How does a small helical protein recognise a surface that is oily in the middle and charged at one edge? The site on this T9SS type A sorting domain-containing protein from Calditrichota spreads across strands and loops, mixing aliphatic and aromatic side chains with glycines and two arginines. A binder must cover the nonpolar parts without stranding polar groups away from water.

Target sequence: MTGVGWAAQNQIFSAADHSLPALQQNQPNPFKYSTRIEYQLPGTNQVILKIYNILGQEIKTLVNEIQNEGIYTVEWDGTDWQGSEVAGGIYFCRLHTGDLVQTRRIILLK

Starting binder, 63 residues: MTEDERKVFEKGIKLIREEIEKAKSELEREFLEMFLESVIEVPEELIPIYKKFLEDFIKEVEN

Predicted complex (target, then binder):
């Protein structure tokens, strides 16, 4: 019996993709109460992770800091920067790090 | 798809395209285009939910 099976799977997600940041699809999606957003950094960089509505209006900044390489998980509970619940709908989670931008569609159910 | 859903989708799609044409930033255009793509490709089980999203969008842009 090898003790490396499921640990190796976690490392495949992080180490094998070390050359590019990787923003994952949020889970659950659609979501009602909260959703987890996972991303991977291949090295140290400024990280900006924001939620936007379909008109490009910024709803909330989830991350805005320098982060080392690794895998990060951030939660969004469907609230704006004031802590008020936003309407059900389609939102966009956008990761900006270095010169790279990646966007995922989030579906909020009410 | 019900007749009511079809009407909402047709109107919503038209208005999304109009908003894309008048978008003032690349970010707004990108997100509206992704929204349009999502509406066009909506899975059958999500049609009632997307109808509500489109009804809200229509109210937003017409008011």
């Amino acid at each position: 019996m090898t003790g490396v099976g499921w640990a190796a799977q976690n490392q495949i997600f992080s180490a094998a993709d070390h050359s590019l940041p990787a923003l994952q699809q949020n889970q659950p999606n659609p979501f009602k109460y909260s959703t987890r957003i996972e991303y991977q950094l291949p090295g140290t960089n400024q990280v900006i992770l924001k939620i936007y509505n379909i008109l490009g209006q910024e709803i909330k900044t989830l991350v805005n800091e320098i982060q080392n390489e690794g895998i990060y998980t951030v939660e969004w509970d469907g609230t704006d920067w004031q802590g008020s619940e936003v309407a059900g709908g389609i939102y966009f989670c956008r990761l900006h790090t270095g010169d790279l931008v990646q966007t995922r569609r989030i579906i909020l159910l009410k | 798809m019900t007749e009511d859903e079809r009407k909402v989708f047709e109107k919503g799609i038209k208005l999304i395209r109009e908003e894309i044409e008048k978008a003032k930033s690349e970010l707004e255009r990108e997100f509206l285009e992704m929204f349009l793509e999502s509406v066009i490709e909506v899975p059958e089980e999500l049609i009632p939910i997307y109808k509500k999203f489109l009804e809200d969008f229509i109210k937003e842009v017409e008011n």

Every structure and outcome here is computed; none is measured. The binder's second helix lies along the target's Y52, L55, F92, R94 and R105, while its third meets the patch around the target's I90. Each step makes one or more swaps in the working design, the best so far, and is judged against it.

## Step 1: positions 35 and 56

F35->L + D56->Y is predicted to diminish binding sharply. In the binder's second helix, F35 spans the target's I54 and I90, whereas leucine reaches only I54. D56, in the third helix, grazes the target's G88; tyrosine finds no steady partner, and the binder shifts. Lost nonpolar coverage is a plausible cause, though the two swaps cannot be separated.

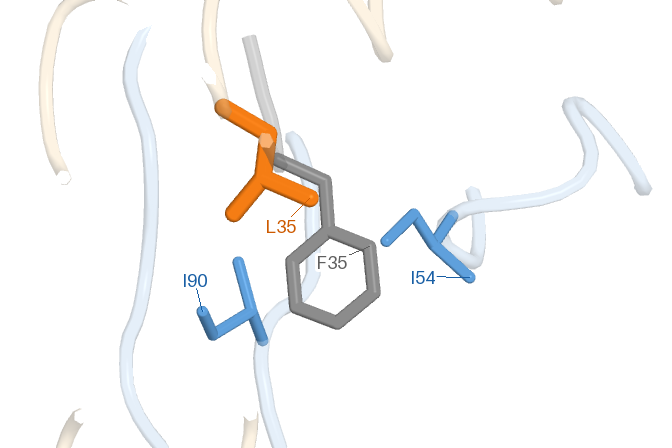
F35->L beside the target's I54 and I90, with the old side chain gray, the new one orange and target residues blue. These views use one predicted model apiece and draw its polar contacts as dashes; the text counts only contacts that most of the models share.

## Step 2: positions 49 and 53

I49->Q + F53->L ranks far worse. Both sit in the third helix, where I49 rests on the target's L109 and F53 covers its G88, G89, I90 and I107. The altered binder cannot be placed with confidence, so there are no new contacts to interpret.

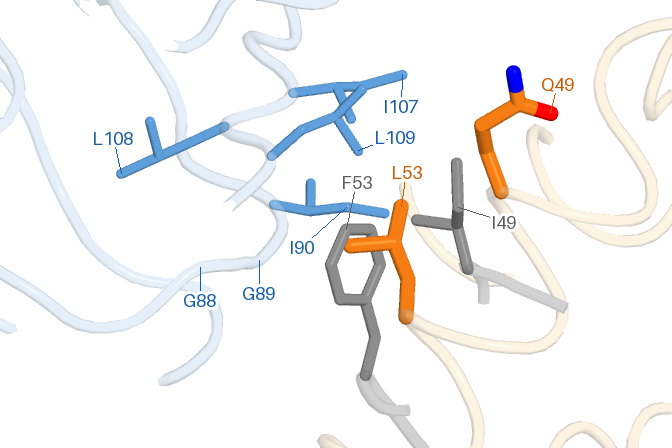
I49->Q + F53->L near the target's G88, G89, I90, I107 and L109.

## Step 3: position 53

F53->Y is expected to hurt badly. The ring stays against the target's G88, G89 and I90, and a hydrogen bond forms to the backbone of L108, but contact with I107 disappears. Accommodating the hydroxyl may cost more in fit than the bond repays.

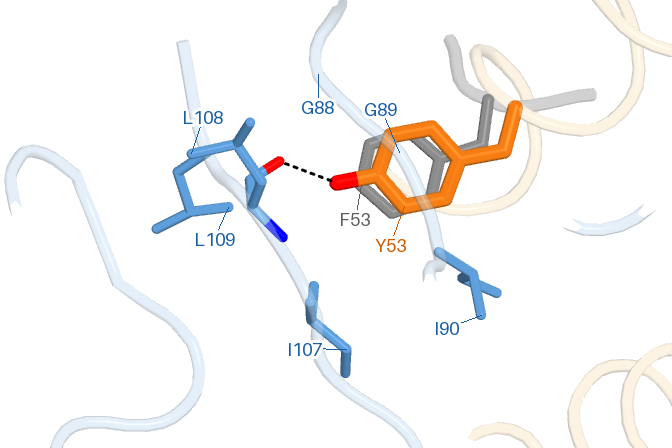
F53->Y with the target's G88, G89, I90, I107 and L108.

## Step 4: position 38

With S38->V, the design ranks much worse. This second-helix serine both touches the target's R105 and hydrogen-bonds to it. Valine keeps the touch but has no hydroxyl, suggesting that the arginine needs a polar partner here.

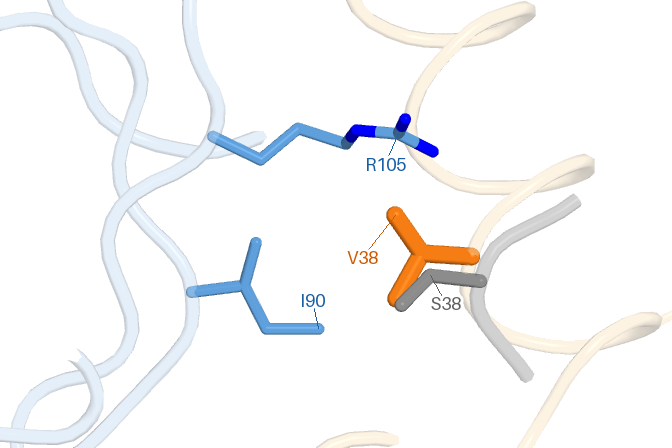
S38->V next to the target's I90 and R105.

## Step 5: position 50

Y50->H is predicted to diminish binding. From the third helix, tyrosine leans on the target's I90, while histidine only brushes I90 and I107. The smaller, more polar ring is probably a poorer cover for these aliphatic side chains.

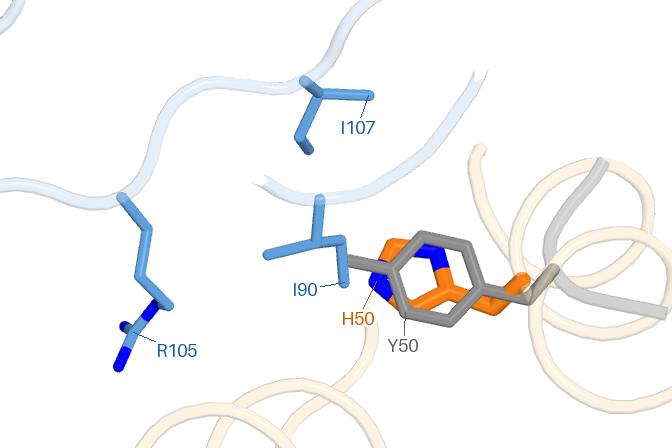
Y50->H with the target's I90, R105 and I107.

## Step 6: position 57

F57->L ranks worse. Phenylalanine extends from the third helix to the target's I54, but leucine makes no lasting contact. Although equally suited to an oily surface, it seems to lack the reach.

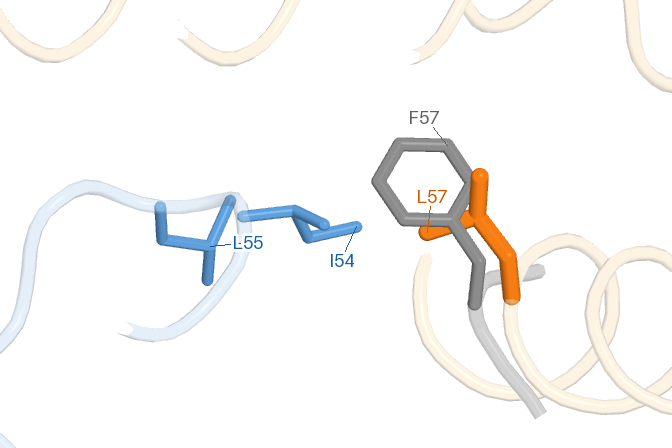
F57->L near the target's I54 and L55.

## Step 7: position 53

F53->Q is predicted to boost binding and enters the working design. Glutamine gives up the target's G88 and I107, keeps G89 and I90, adds I54, and hydrogen-bonds to the backbone of I90. Elsewhere, the binder's L46 gains the target's P30 and I107, and its F57 gains L55. A slender amide can satisfy a backbone group within a nonpolar patch, and removing the ring may let the helix settle more closely.

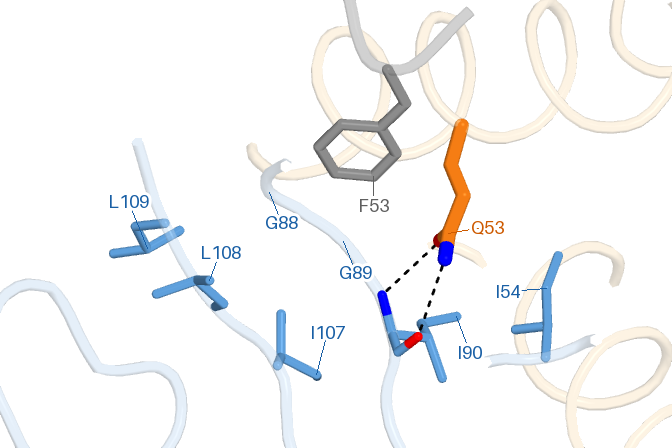
F53->Q among the target's I54, G88, G89, I90 and I107.

## Step 8: positions 28 and 50

E28->Q + Y50->G is expected to hurt severely. In the second helix, glutamate and glutamine alike skim the target's L55. Glycine at 50 abandons the target's I90, and the binder's L46 loses I107. Removing a side chain while making the helix more flexible is the likelier cause, though neither swap is tested alone.

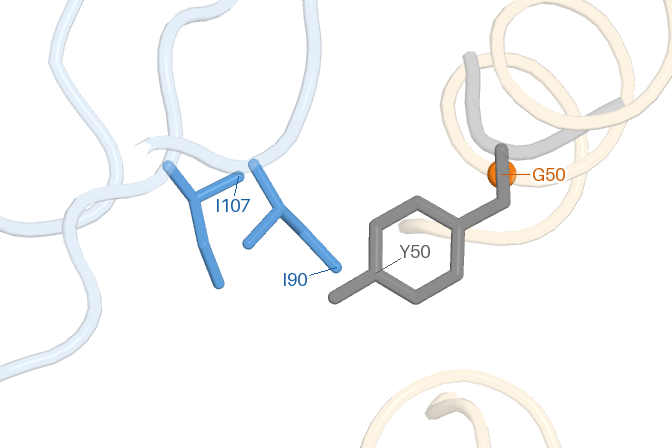
Y50->G beside the target's I90 and I107.

## Step 9: position 32

After L32->E, the design ranks far worse. This second-helix leucine only grazes the target's I54, and glutamate has no steady contact. Yet the binder's L46 also loses the target's P30, and its F57 loses I54. The leucine may support the binder's own packing, which a charge would disturb.

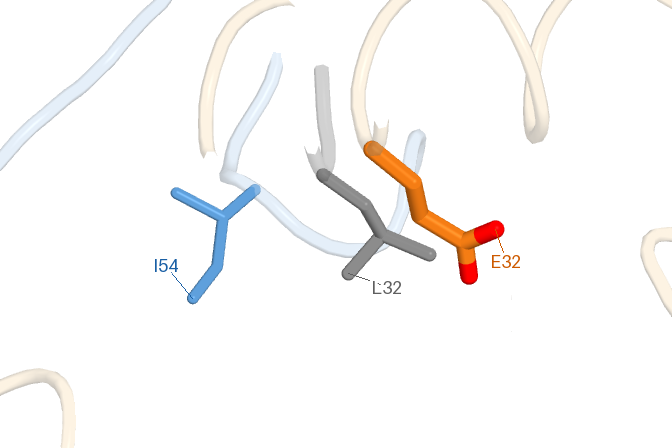
L32->E near the target's I54.

## Step 10: positions 21 and 49

E21->K + I49->V ranks better, and both swaps are carried forward. Position 21, in the first helix, has no steady target contact with either charge. At 49, isoleucine's packing on the target's L109 gives way to valine's light touches on G89, L108 and L109. These contacts do not explain the gain, and neither swap can claim it alone.

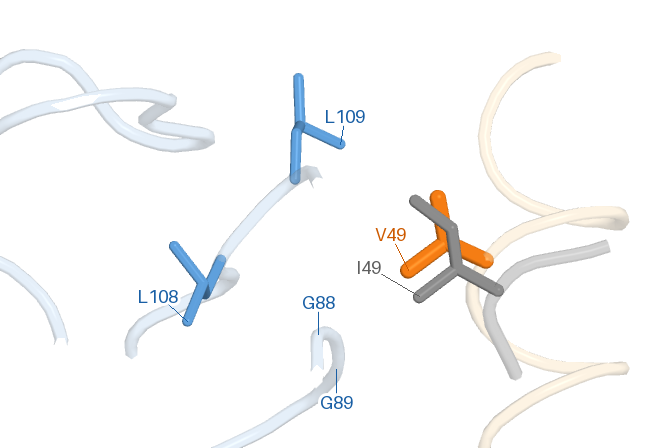
I49->V with the target's G88, G89, L108 and L109.

## Step 11: positions 28 and 46

E28->W + L46->F is expected to hurt. Tryptophan adds the target's G56 to the existing L55 contact, and phenylalanine, in the third helix, adds L109 to P30 and I107. The binder's E30 gains a hydrogen bond to the target's T103 and its M34 reaches R104 and R105, but its L27 leaves Y52. The extra bulk may displace packing that matters more.

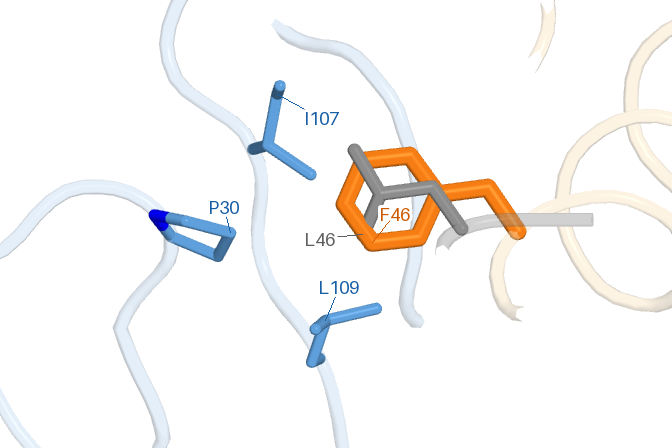
L46->F against the target's P30, I107 and L109.

## Step 12: position 46

L46->Y also ranks worse. Tyrosine touches the same target residues as leucine, P30 and I107, so the contacts offer no explanation. Together with the previous step, this hints that a ring fits here less well.

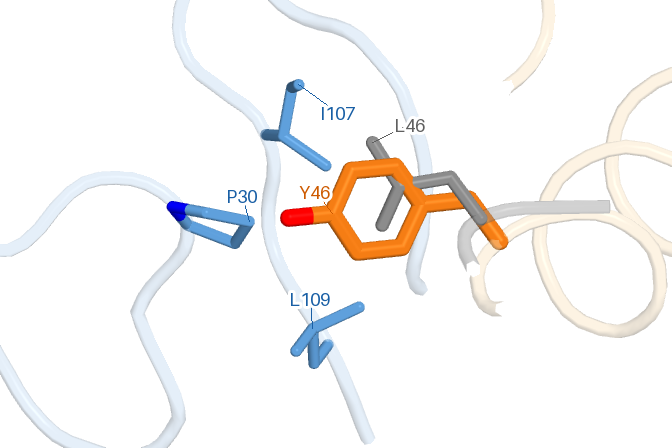
L46->Y beside the target's P30, I107 and L109.

## Step 13: position 28

E28->M is expected to help and joins the working design. Both side chains lie against the target's L55, but methionine offers a flexible, nonpolar surface without glutamate's charge or tryptophan's bulk, probably a better match for leucine. Farther along the helix, the binder's M34 now contacts the target's R105, and its E37 forms a salt bridge with that arginine.

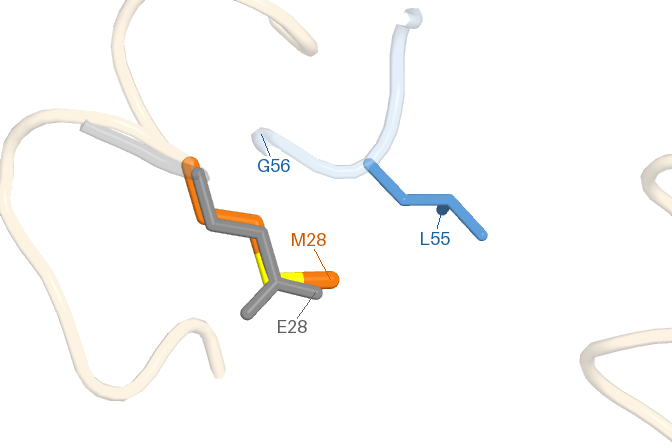
E28->M next to the target's L55 and G56.

## Step 14: position 50

Y50->L leaves predicted binding essentially unchanged, so tyrosine stays. Leucine still covers the target's I90. The binder's V49 gains the target's G88, while its M34 and E37 lose R105. Given the histidine and glycine results, nonpolar coverage of I90 appears to matter more than aromaticity.

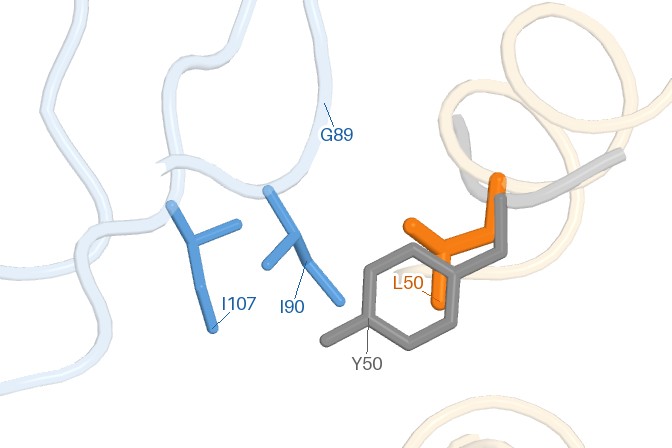
Y50->L with the target's G89, I90 and I107.

## Step 15: position 53

The reversal Q53->F is predicted to diminish binding greatly. The ring regains the target's G88 and I107 but forfeits I54 and the hydrogen bond to I90's backbone. The binder's S38 packs against the target's R105, while its M34 and E37 lose that arginine and its F57 loses L55. This supports the idea that glutamine helps seat both helices.

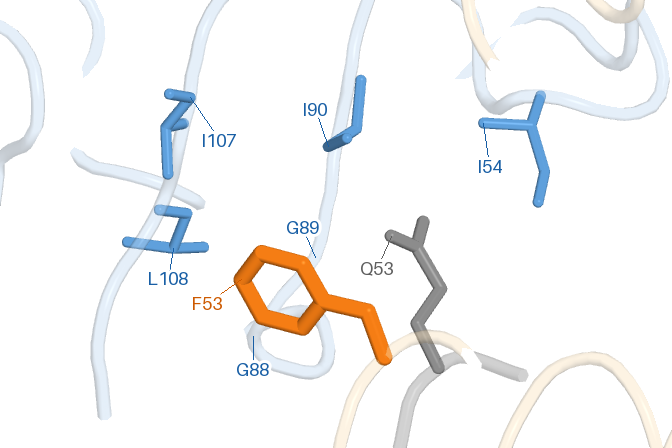
Q53->F among the target's I54, G88, G89, I90 and I107.

## Step 16: positions 31 and 37

F31->L + E37->Q ranks worse. In the second helix, leucine keeps the target's Y52 and F92 but loses G56, and neutral glutamine drops the salt bridge to R105. The binder's M34 also leaves R105 and its Q53 leaves G89, although its E30 gains a hydrogen bond to T103 and its S38 packs on R105. Either the lost ring or the lost charge could be responsible.

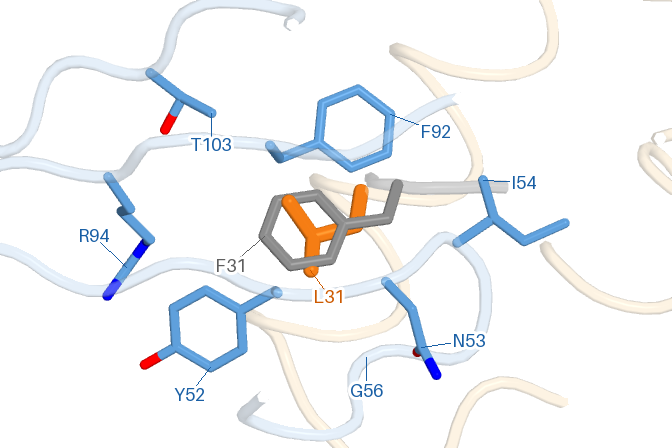
F31->L near the target's Y52, G56 and F92.

## The resulting design

The best design overall is that of step 13, carrying E21->K + E28->M + I49->V + F53->Q. It ranks far better than the start, and its interface is predicted with confidence.

Final binder: MTEDERKVFEKGIKLIREEIKKAKSELMREFLEMFLESVIEVPEELIPVYKKQLEDFIKEVEN

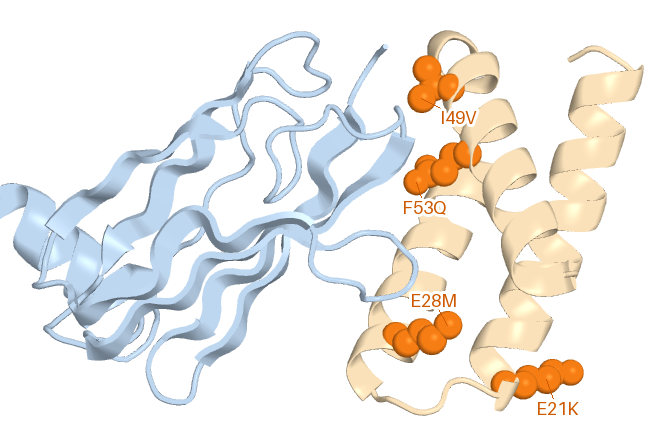
The whole final complex, with the target pale blue, the binder pale orange and side chains that differ from the start as orange spheres.

## What this target wants

On the binder's third helix, the predictions favor glutamine at 53, bonded to the backbone of the target's I90, with nonpolar support around it: leucine at 46 for P30 and I107, tyrosine or leucine at 50 for I90, and phenylalanine at 57 for I54 and L55.

On the second helix, they favor methionine at 28 against the target's L55, leucine at 32, and serine at 38 to bond with R105. Paired swaps suggest, less firmly, keeping F31 over the target's Y52 and F92, F35 over I54 and I90, and E37 opposite R105. The binder's L27, E30 and M34 complete the modelled interface around the target's R94 and F92, but are untested.

The predictions disfavor rings at binder positions 46 and 53, a negative charge at 32, losing the hydroxyl at 38, and side chains that fall short of the target at 50 and 57.